Editing a nanobody against a Lactococcus DUF1125 domain-containing protein

The surface that this nanobody covered on its target, a DUF1125 domain-containing protein from Lactococcus, combined hydrophobic side chains from strand and helix with charged and polar ones, mostly from loops. Binding was never measured, and all structures and outcomes described here came from computational prediction.

Target sequence: MTVESLLKKLDAGINIILKDTHDRTLINFIYRGHTEMFDSAFLNREVNIFRTNCSGTVIVNLEDTKND

Starting nanobody: EVQLVESGGGLVQPGGSLRLSCAASGFSSYDIETIHWVRRAPGKGEELVARIRLDNGDTYYADSVKGRFTISADISKNTAYLQMNSLRVEDTAVYYCARTAYYYTSSGHPLVSLHWGQGTLVTVSS

Modelled complex:
Amino acid sequence: MTVESLLKKLDAGINIILKDTHDRTLINFIYRGHTEMFDSAFLNREVNIFRTNCSGTVIVNLEDTKND
Amino acid sequence: EVQLVESGGGLVQPGGSLRLSCAASGFSSYDIETIHWVRRAPGKGEELVARIRLDNGDTYYADSVKGRFTISADISKNTAYLQMNSLRVEDTAVYYCARTAYYYTSSGHPLVSLHWGQGTLVTVSS
């Protein structure tokens, strides 16, 4: 699934952390329901795995891309 | 530290005009920057109103504001503007500016930042 697909399934107000395959943080933000704020290259990245922590933060590890 | 400060909100009659400003400070460096305006009407969700990509000037407008609102930027002042004309009662909202930016480390991996302003209230009422 893509980052865009995942975000569209989440409620606004959730804290989200996206990470690359090396567990480096790409962005840490509060999702306010506006996927269109990000460029398409970012939104089209494939999700490897995601989980929630005890605070309700959604933590997403992305798959590598050829350009990553 | 990046800070965004909105200003220019206030009370205006229907058919009137306002210009909102979004002043940015505390930037270090980046490759691609986009400024967004988002509004939240009382008791409603948020709507992306407009955005401008600063490196190429590409703009987007929500259908609800096309032809009435114009987004612009003065890069020398690190300020974006939203010119709002022909205002309607349904334009009443808190208007937030936001900045997304993409920049690359020496390893070539892009970092993304997202920052929000505090919001400025626009009231359109007779």
């Amino acid at each position: 699934m893509t980052v865009e697909s995942l975000l569209k399934k989440l409620d606004a107000g959730i804290n989200i952390i996206l990470k690359d395959t090396h567990d480096r943080t790409l962005i840490n933000f509060i999702y306010r329901g506006h996927t269109e704020m990000f460029d398409s290259a970012f939104l089209n990245r494939e999700v490897n795995i995601f989980r929630t922590n005890c605070s309700g933060t959604v933590i997403v590890n992305l798959e590598d891309t050829k350009n990553d | 530290e990046v800070q965004l400060v909105e200003s220019g909100g206030g009370l205006v009659q229907p058919g009137g005009s306002l210009r909102l400003s979004c002043a940015a400070s505390g930037f270090s460096s980046y490759d691609i920057e986009t400024i967004h305006w988002v509004r939240r009407a009382p008791g409603k969700g948020e709507e992306l109103v407009a955005r401008i990509r600063l490196d190429n000037g590409d703009t987007y407008y929500a259908d609800s504001v096309k032809g009435r609102f114009t987004i612009s930027a003065d890069i020398s002042k690190n300020t974006a503007y939203l010119q709002m004309n022909s205002l309607r009662v349904e334009d009443t909202a808190v208007y937030y500016c936001a900045r997304t930016a993409y920049y690359y480390t020496s390893s070539g991996h892009p970092l993304v930042s997202l920052h929000w302003g505090q919001g400025t209230l626009v009231t359109v009422s007779s």

Residues are numbered sequentially along each chain, without an antibody numbering scheme. At the start, the binder's third complementarity-determining region (CDR3) lay against target I27, F29, M37, D39 and F42, while H36 in CDR1 also met target M37 and R51 in CDR2 reached target E36. The framework took part too, with binder E46 forming a salt bridge to target R32 and binder W116 resting on target R32 and M37. Each mutant carried a single edit to the best design so far.

1. The edit V112→I lengthened a CDR3 valine that sat against target I27 and F42 and shared a backbone hydrogen bond with target L26. It was predicted to be neutral and was not kept. Isoleucine made the same contacts, although binder H36 lost its hydrogen bond to the backbone of target M37. In this setting there seemed to be room for the extra carbon, but nothing to gain from it.

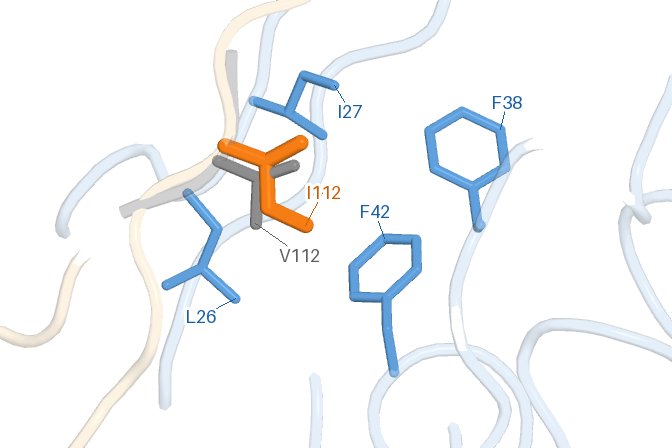
Binder edit V112→I, with the old side chain in gray, the new one in orange, and target L26, I27, F38 and F42 in blue. Here and below, any dashes link polar atoms that lie close in one sampled model; the discussion ignores those that don't recur across predictions.

2. Y102→M replaced a CDR3 tyrosine that touched target D39 and F42 and hydrogen-bonded to the D39 backbone. Predicted binding was about the same, and tyrosine stayed. Methionine lay against target D39 and A41 without the hydrogen bond, while binder L111 and L114 gained contact with target L26 and F38, respectively. The new packing may have offset what was lost.

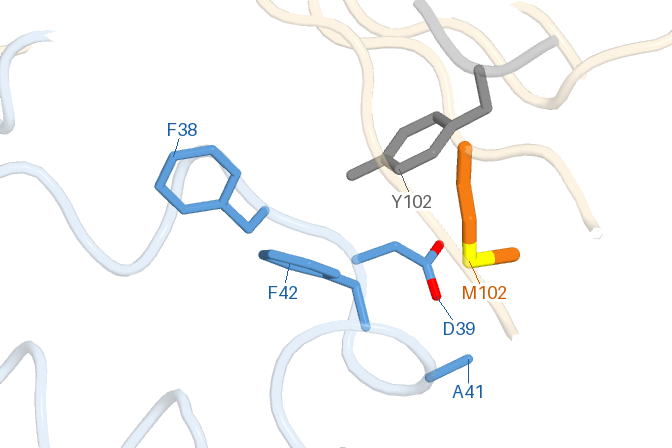
Binder edit Y102→M beside target F38, D39, A41 and F42.

3. In L114→P, proline took the place of the CDR3 leucine resting on target F29. The mutant came out behind in the prediction and was dropped. It could not be placed reliably on the target, so its contacts were unknown. Losing leucine's hydrophobic reach was a plausible cause, perhaps compounded by proline's constraint on the backbone.

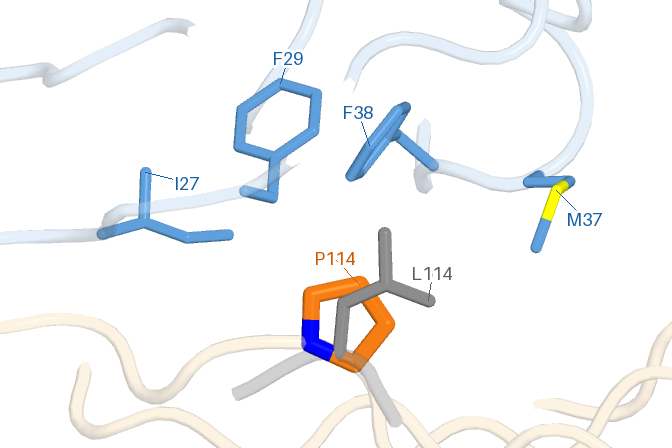
Binder edit L114→P with target I27, F29, M37 and F38.

4. L114→A trimmed that same leucine, the partner of target F29, to a methyl group. Predicted binding was weaker, so leucine was retained. Again no dependable arrangement of the complex emerged. Since alanine lacks proline's backbone restrictions, the simplest reading of both mutants was that this aromatic patch favored a sizeable hydrophobic partner.

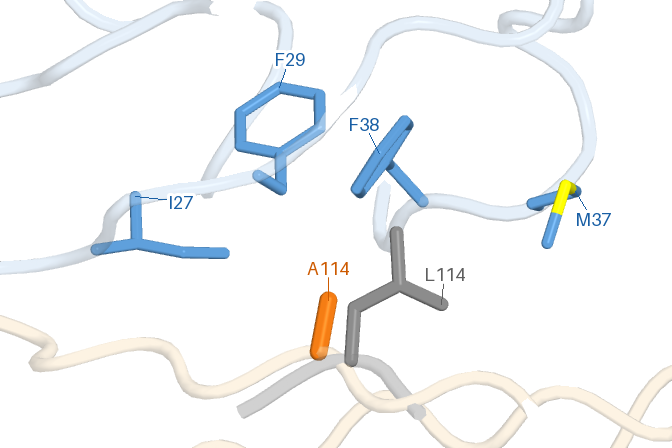
Target I27, F29, M37 and F38 around binder edit L114→A.

5. A98→S added a hydroxyl to an alanine at the base of CDR3 that only grazed target M37. The mutant came out level in the prediction and was not carried forward. Serine brushed M37 just as lightly, suggesting that a small side chain could fit here even with some polarity.

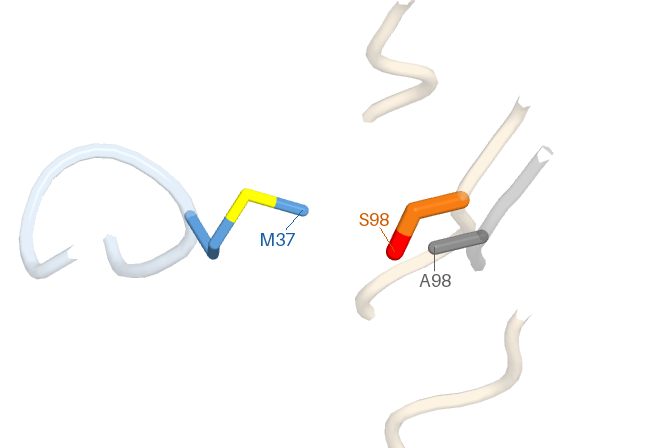
Binder edit A98→S next to target M37.

6. H109→Y exchanged a CDR3 histidine that touched and hydrogen-bonded to target D68, at the end of the chain. This mutant was superior by the score and became the best design so far. Tyrosine hydrogen-bonded to target D20 and lay against target D20 and R24, while binder Y102 lost its bond to the backbone of target D39. An aromatic ring can pack well on arginine, but the gain may have owed as much to removing histidine as to adding tyrosine.

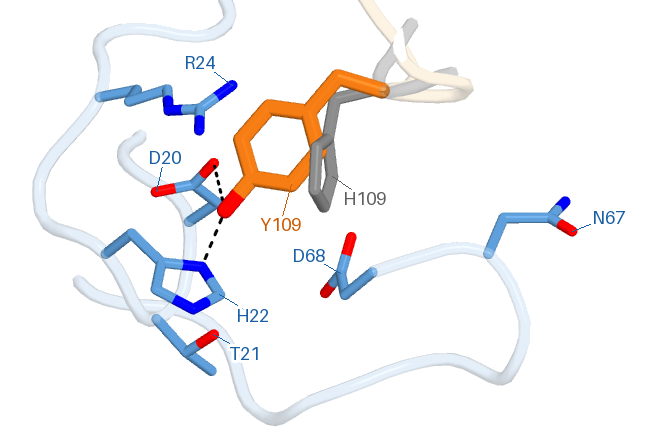
Binder edit H109→Y among target D20, T21, H22, R24, N67 and D68.

7. R51→Y altered a CDR2 arginine that, in the design now carrying Y109, made only glancing contact with target E36. The edit was predicted to be strongly deleterious and was discarded. No trustworthy binding geometry was found. Arginine may have offered a favorable charge near the acidic target E36, an attraction that does not require close packing.

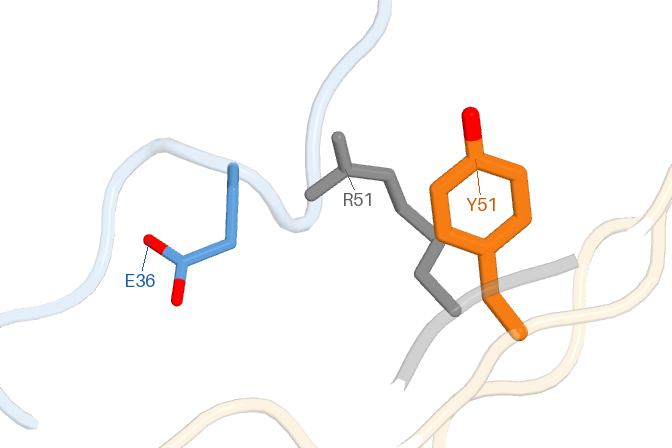
Binder edit R51→Y near target E36.

8. S113→M put a long, nonpolar side chain in place of a CDR3 serine that just reached target I27. The mutant was predicted to bind more weakly, and serine remained. Methionine found no consistent partner, although binder Y102 and V112 regained hydrogen bonds to the backbones of target D39 and L26, respectively. These contacts did not explain the decline.

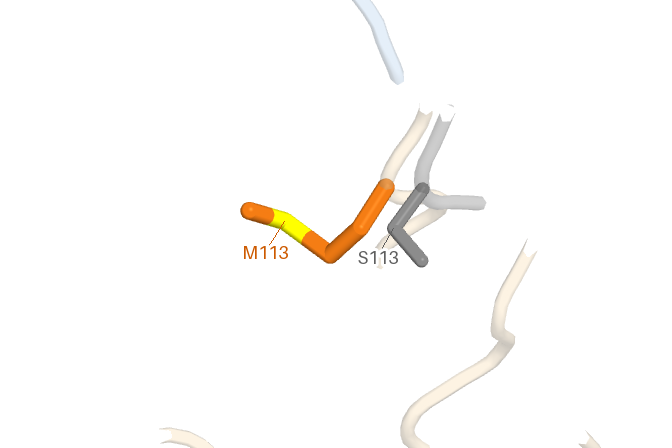
Binder edit S113→M, with no target residue close enough to be drawn.

9. V112→K introduced a positive charge where the binder's valine nestled against target I27 and F42. Predicted binding was far weaker, and the edit was rejected. The nanobody's placement became uncertain. Burying lysine among hydrophobic residues would strip water from its charge without supplying a partner, which probably accounted for much of the loss.

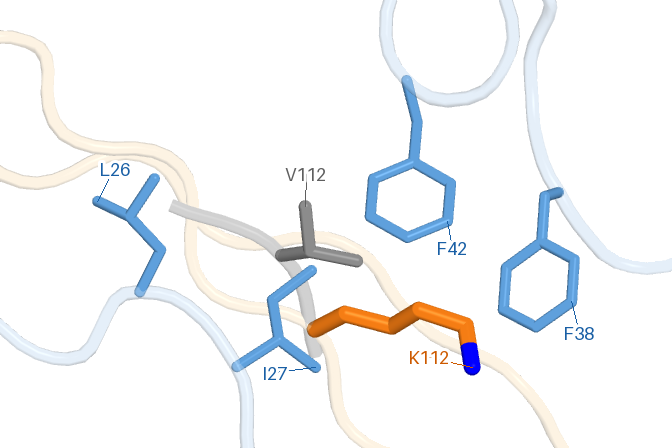
Binder edit V112→K facing target L26, I27, F38 and F42.

10. With V112→P, the valine touching target I27 and F42 became a compact ring. This mutant was inferior by the score and was set aside. Proline kept those contacts, and binder Y102 regained its bond to the backbone of target D39, but binder Y109 came away from target R24. Hydrophobic contact alone appeared insufficient. Proline lacks a backbone NH and may have suited the geometry beside the target strand less well.

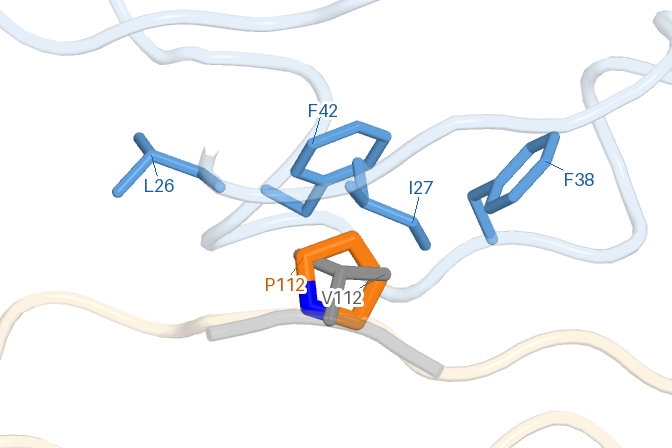
Target L26, I27, F38 and F42 around binder edit V112→P.

11. T100→E replaced a CDR3 threonine that leaned on target M37 and hydrogen-bonded to its backbone. The mutant came out far behind in the prediction, so threonine stayed. The modelled complex was too uncertain to interpret. Glutamate is longer, charged and unable to donate a hydrogen bond as a hydroxyl does, so it probably fitted poorly against M37, with the target's acidic E36 and D39 nearby.

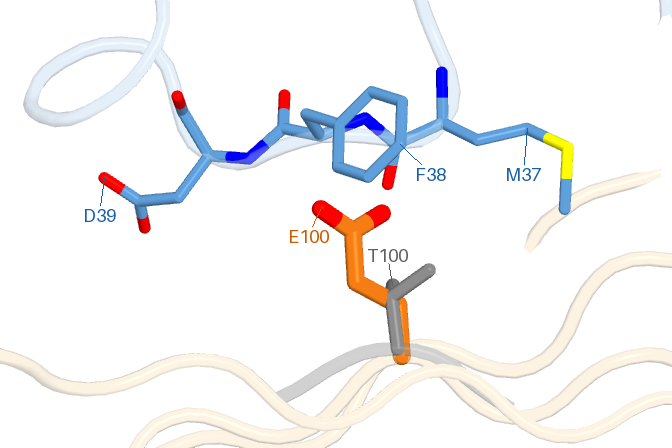
Binder edit T100→E, laid onto the earlier design's pose, with target M37, F38 and D39.

12. R51→F set a nonpolar ring in place of the CDR2 arginine that skimmed target E36. This mutant was predicted to bind much more weakly and was not kept. Like the tyrosine mutant, it had no reliable position on the target. Both results suggested that arginine's charge or flexibility mattered, without distinguishing between the two.

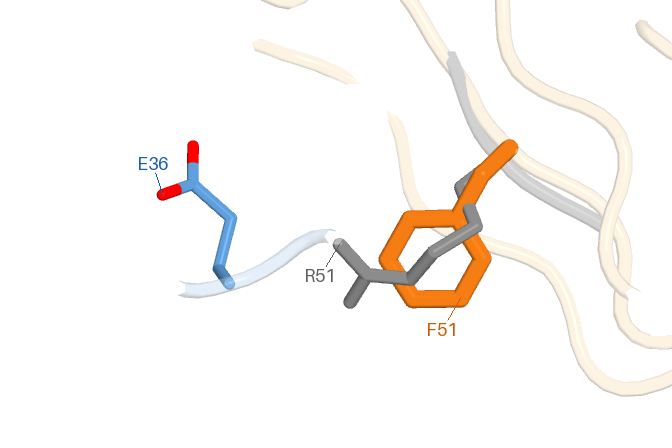
Binder edit R51→F, superimposed on the earlier design's pose, beside target E36.

13. A98→E placed an acidic side chain where the binder's alanine lightly touched target M37. It proved far inferior by the score and was discarded. The prediction did not settle on a convincing complex. Given that serine had been tolerated, the likely problem was glutamate's size, the burial of its charge, or both.

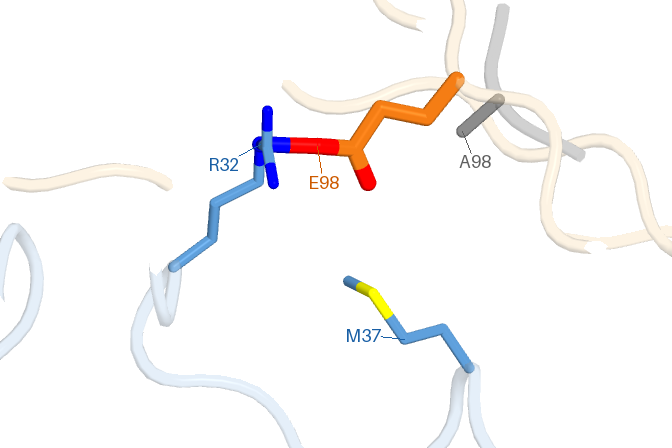
Binder edit A98→E with target R32 and M37.

14. A98→F gave the same alanine, at the edge of target M37, a large uncharged ring. Predicted binding was much weaker, and alanine remained. This mutant also lacked a credible placement. Bulk was what phenylalanine shared with glutamate, so the position probably had little room, either against the target or within the nanobody itself.

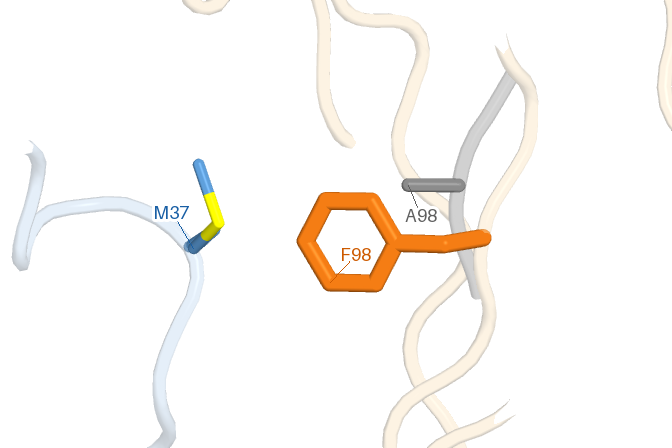
Binder edit A98→F alongside target M37.

15. Y109→G removed the CDR3 side chain that hydrogen-bonded to target D20 and rested on target D20 and R24. The edit was predicted to be neutral, so tyrosine was retained. Glycine only brushed target L26 and R45, but binder S107 gained a hydrogen bond to target R24, and binder Y102 and V112 regained theirs to the target backbone. The loop apparently compensated by rearranging, which implied that the tyrosine's contacts were dispensable.

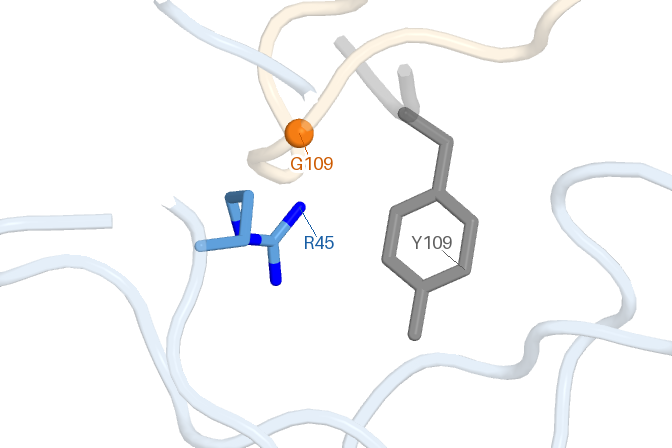
Binder edit Y109→G near target R45, with the old binder laid onto the new pose.

16. I32→Y enlarged a CDR1 isoleucine that had marginal contact with target D39. The mutant came out ahead in the prediction and became the best design so far, carrying both Y32 and Y109. The new tyrosine made no persistent contact with the target, so the contacts left the gain unexplained. An indirect effect on the binder's loops was one possibility.

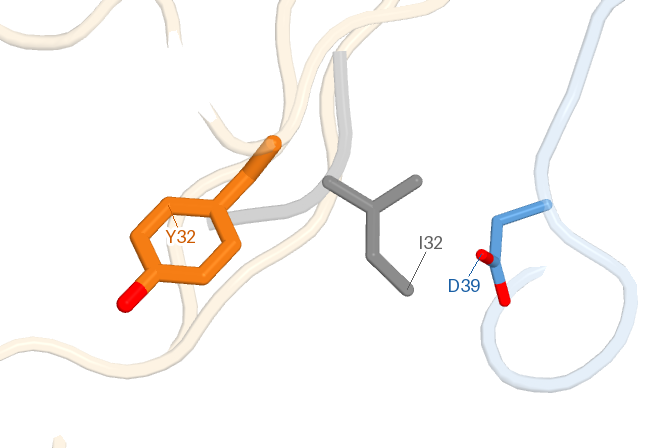
Binder edit I32→Y near target D39.

17. V112→I was made again, now in a design whose valine touched target L26, I27 and F42. This time it was predicted to be strongly deleterious, and valine stayed. Isoleucine contacted I27 and F42 but not L26. Binder Y32 and Y102 gained hydrogen bonds to target D39, yet Y102 left target A41 and F42, and binder H36 lost its bond to target M37. The extra bulk may have shifted a closer-fitting interface, so that an edit tolerated in the starting design became costly.

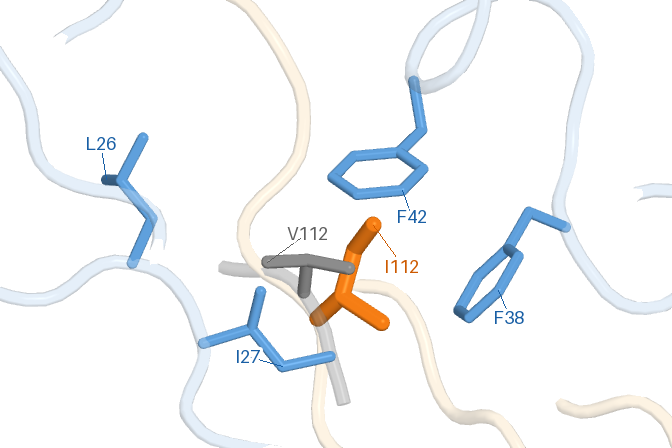
Binder edit V112→I in the later design, with target L26, I27, F38 and F42.

18. L111→R put a charged side chain in place of a CDR3 leucine that had no stable contact with the target. The mutant was predicted to bind more tightly and became the best design so far. Arginine only grazed target T25 and L26, while neighboring binder V112 recovered its backbone hydrogen bond with L26. Arginine may have suited this apparently exposed position better and helped the loop settle against the target strand.

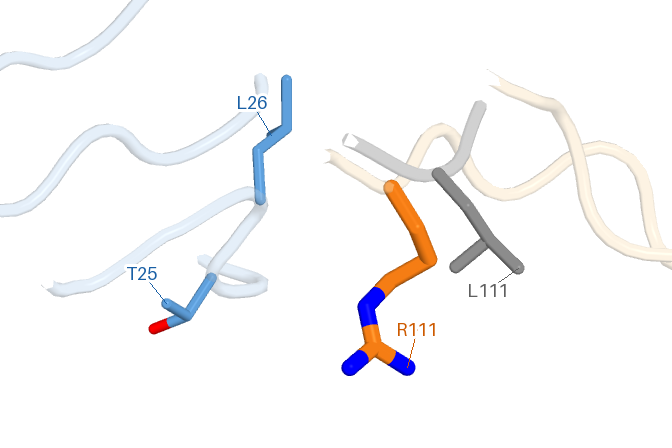
Binder edit L111→R beside target T25 and L26.

19. Y109→H restored the original histidine where the binder's tyrosine now rested only on target R24. Predicted binding was weaker, so tyrosine was kept. Histidine made faint contact with target R24 and N67, and target L26 lost both its packing with binder P110 and its backbone bond with binder V112. Since glycine had earlier matched tyrosine, histidine may have encouraged a less favorable loop arrangement.

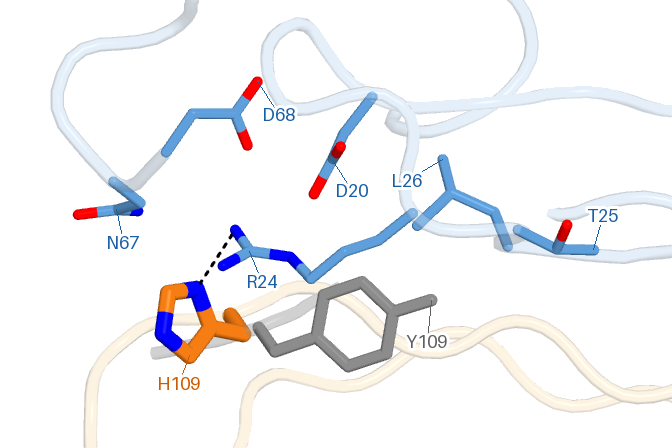
Binder edit Y109→H among target D20, R24, T25, L26, N67 and D68.

The best design overall was mutant 18, which combined I32→Y, H109→Y and L111→R. It was far superior to the starting design by the score, and its interface was predicted with moderate confidence.

Final nanobody: EVQLVESGGGLVQPGGSLRLSCAASGFSSYDYETIHWVRRAPGKGEELVARIRLDNGDTYYADSVKGRFTISADISKNTAYLQMNSLRVEDTAVYYCARTAYYYTSSGYPRVSLHWGQGTLVTVSS

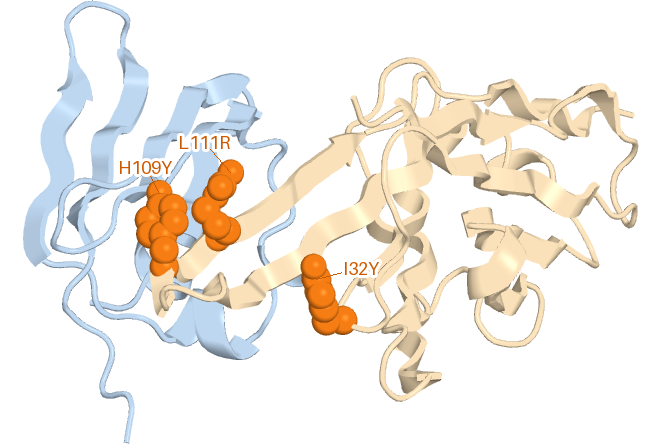
The whole final complex, with the target in pale blue, the binder in pale orange, and the side chains from I32→Y, H109→Y and L111→R as orange spheres.

For this target, the predictions favored a closely fitted hydrophobic center. Binder V112 lay against target L26, I27, F38 and F42 and bonded to the L26 backbone, while binder L114 covered target F29. Binder Y102 spanned target D39, A41 and F42, although methionine had served about as well in the starting design. Around target M37, the preferred binder residues were a hydrogen-bonding threonine at 100 and a small side chain at 98, with arginine at 51 facing target E36.

Other contacts went untested by edits. These included binder H36 and W116 on target M37, binder P110 on target L26, and salt bridges from binder E46 to target R32 and from binder R53 to target D39. At the margins, the predictions favored tyrosine at binder position 32, arginine at 111 and tyrosine over histidine at 109, where glycine was also tolerated.

The binder changes to avoid, by these predictions, were aromatic rings at 51, bulk at 98, glutamate at 100, methionine at 113, and alanine or proline at 114. Position 112 was best left as valine, since lysine and proline were disfavored and even isoleucine was tolerated only in the starting design.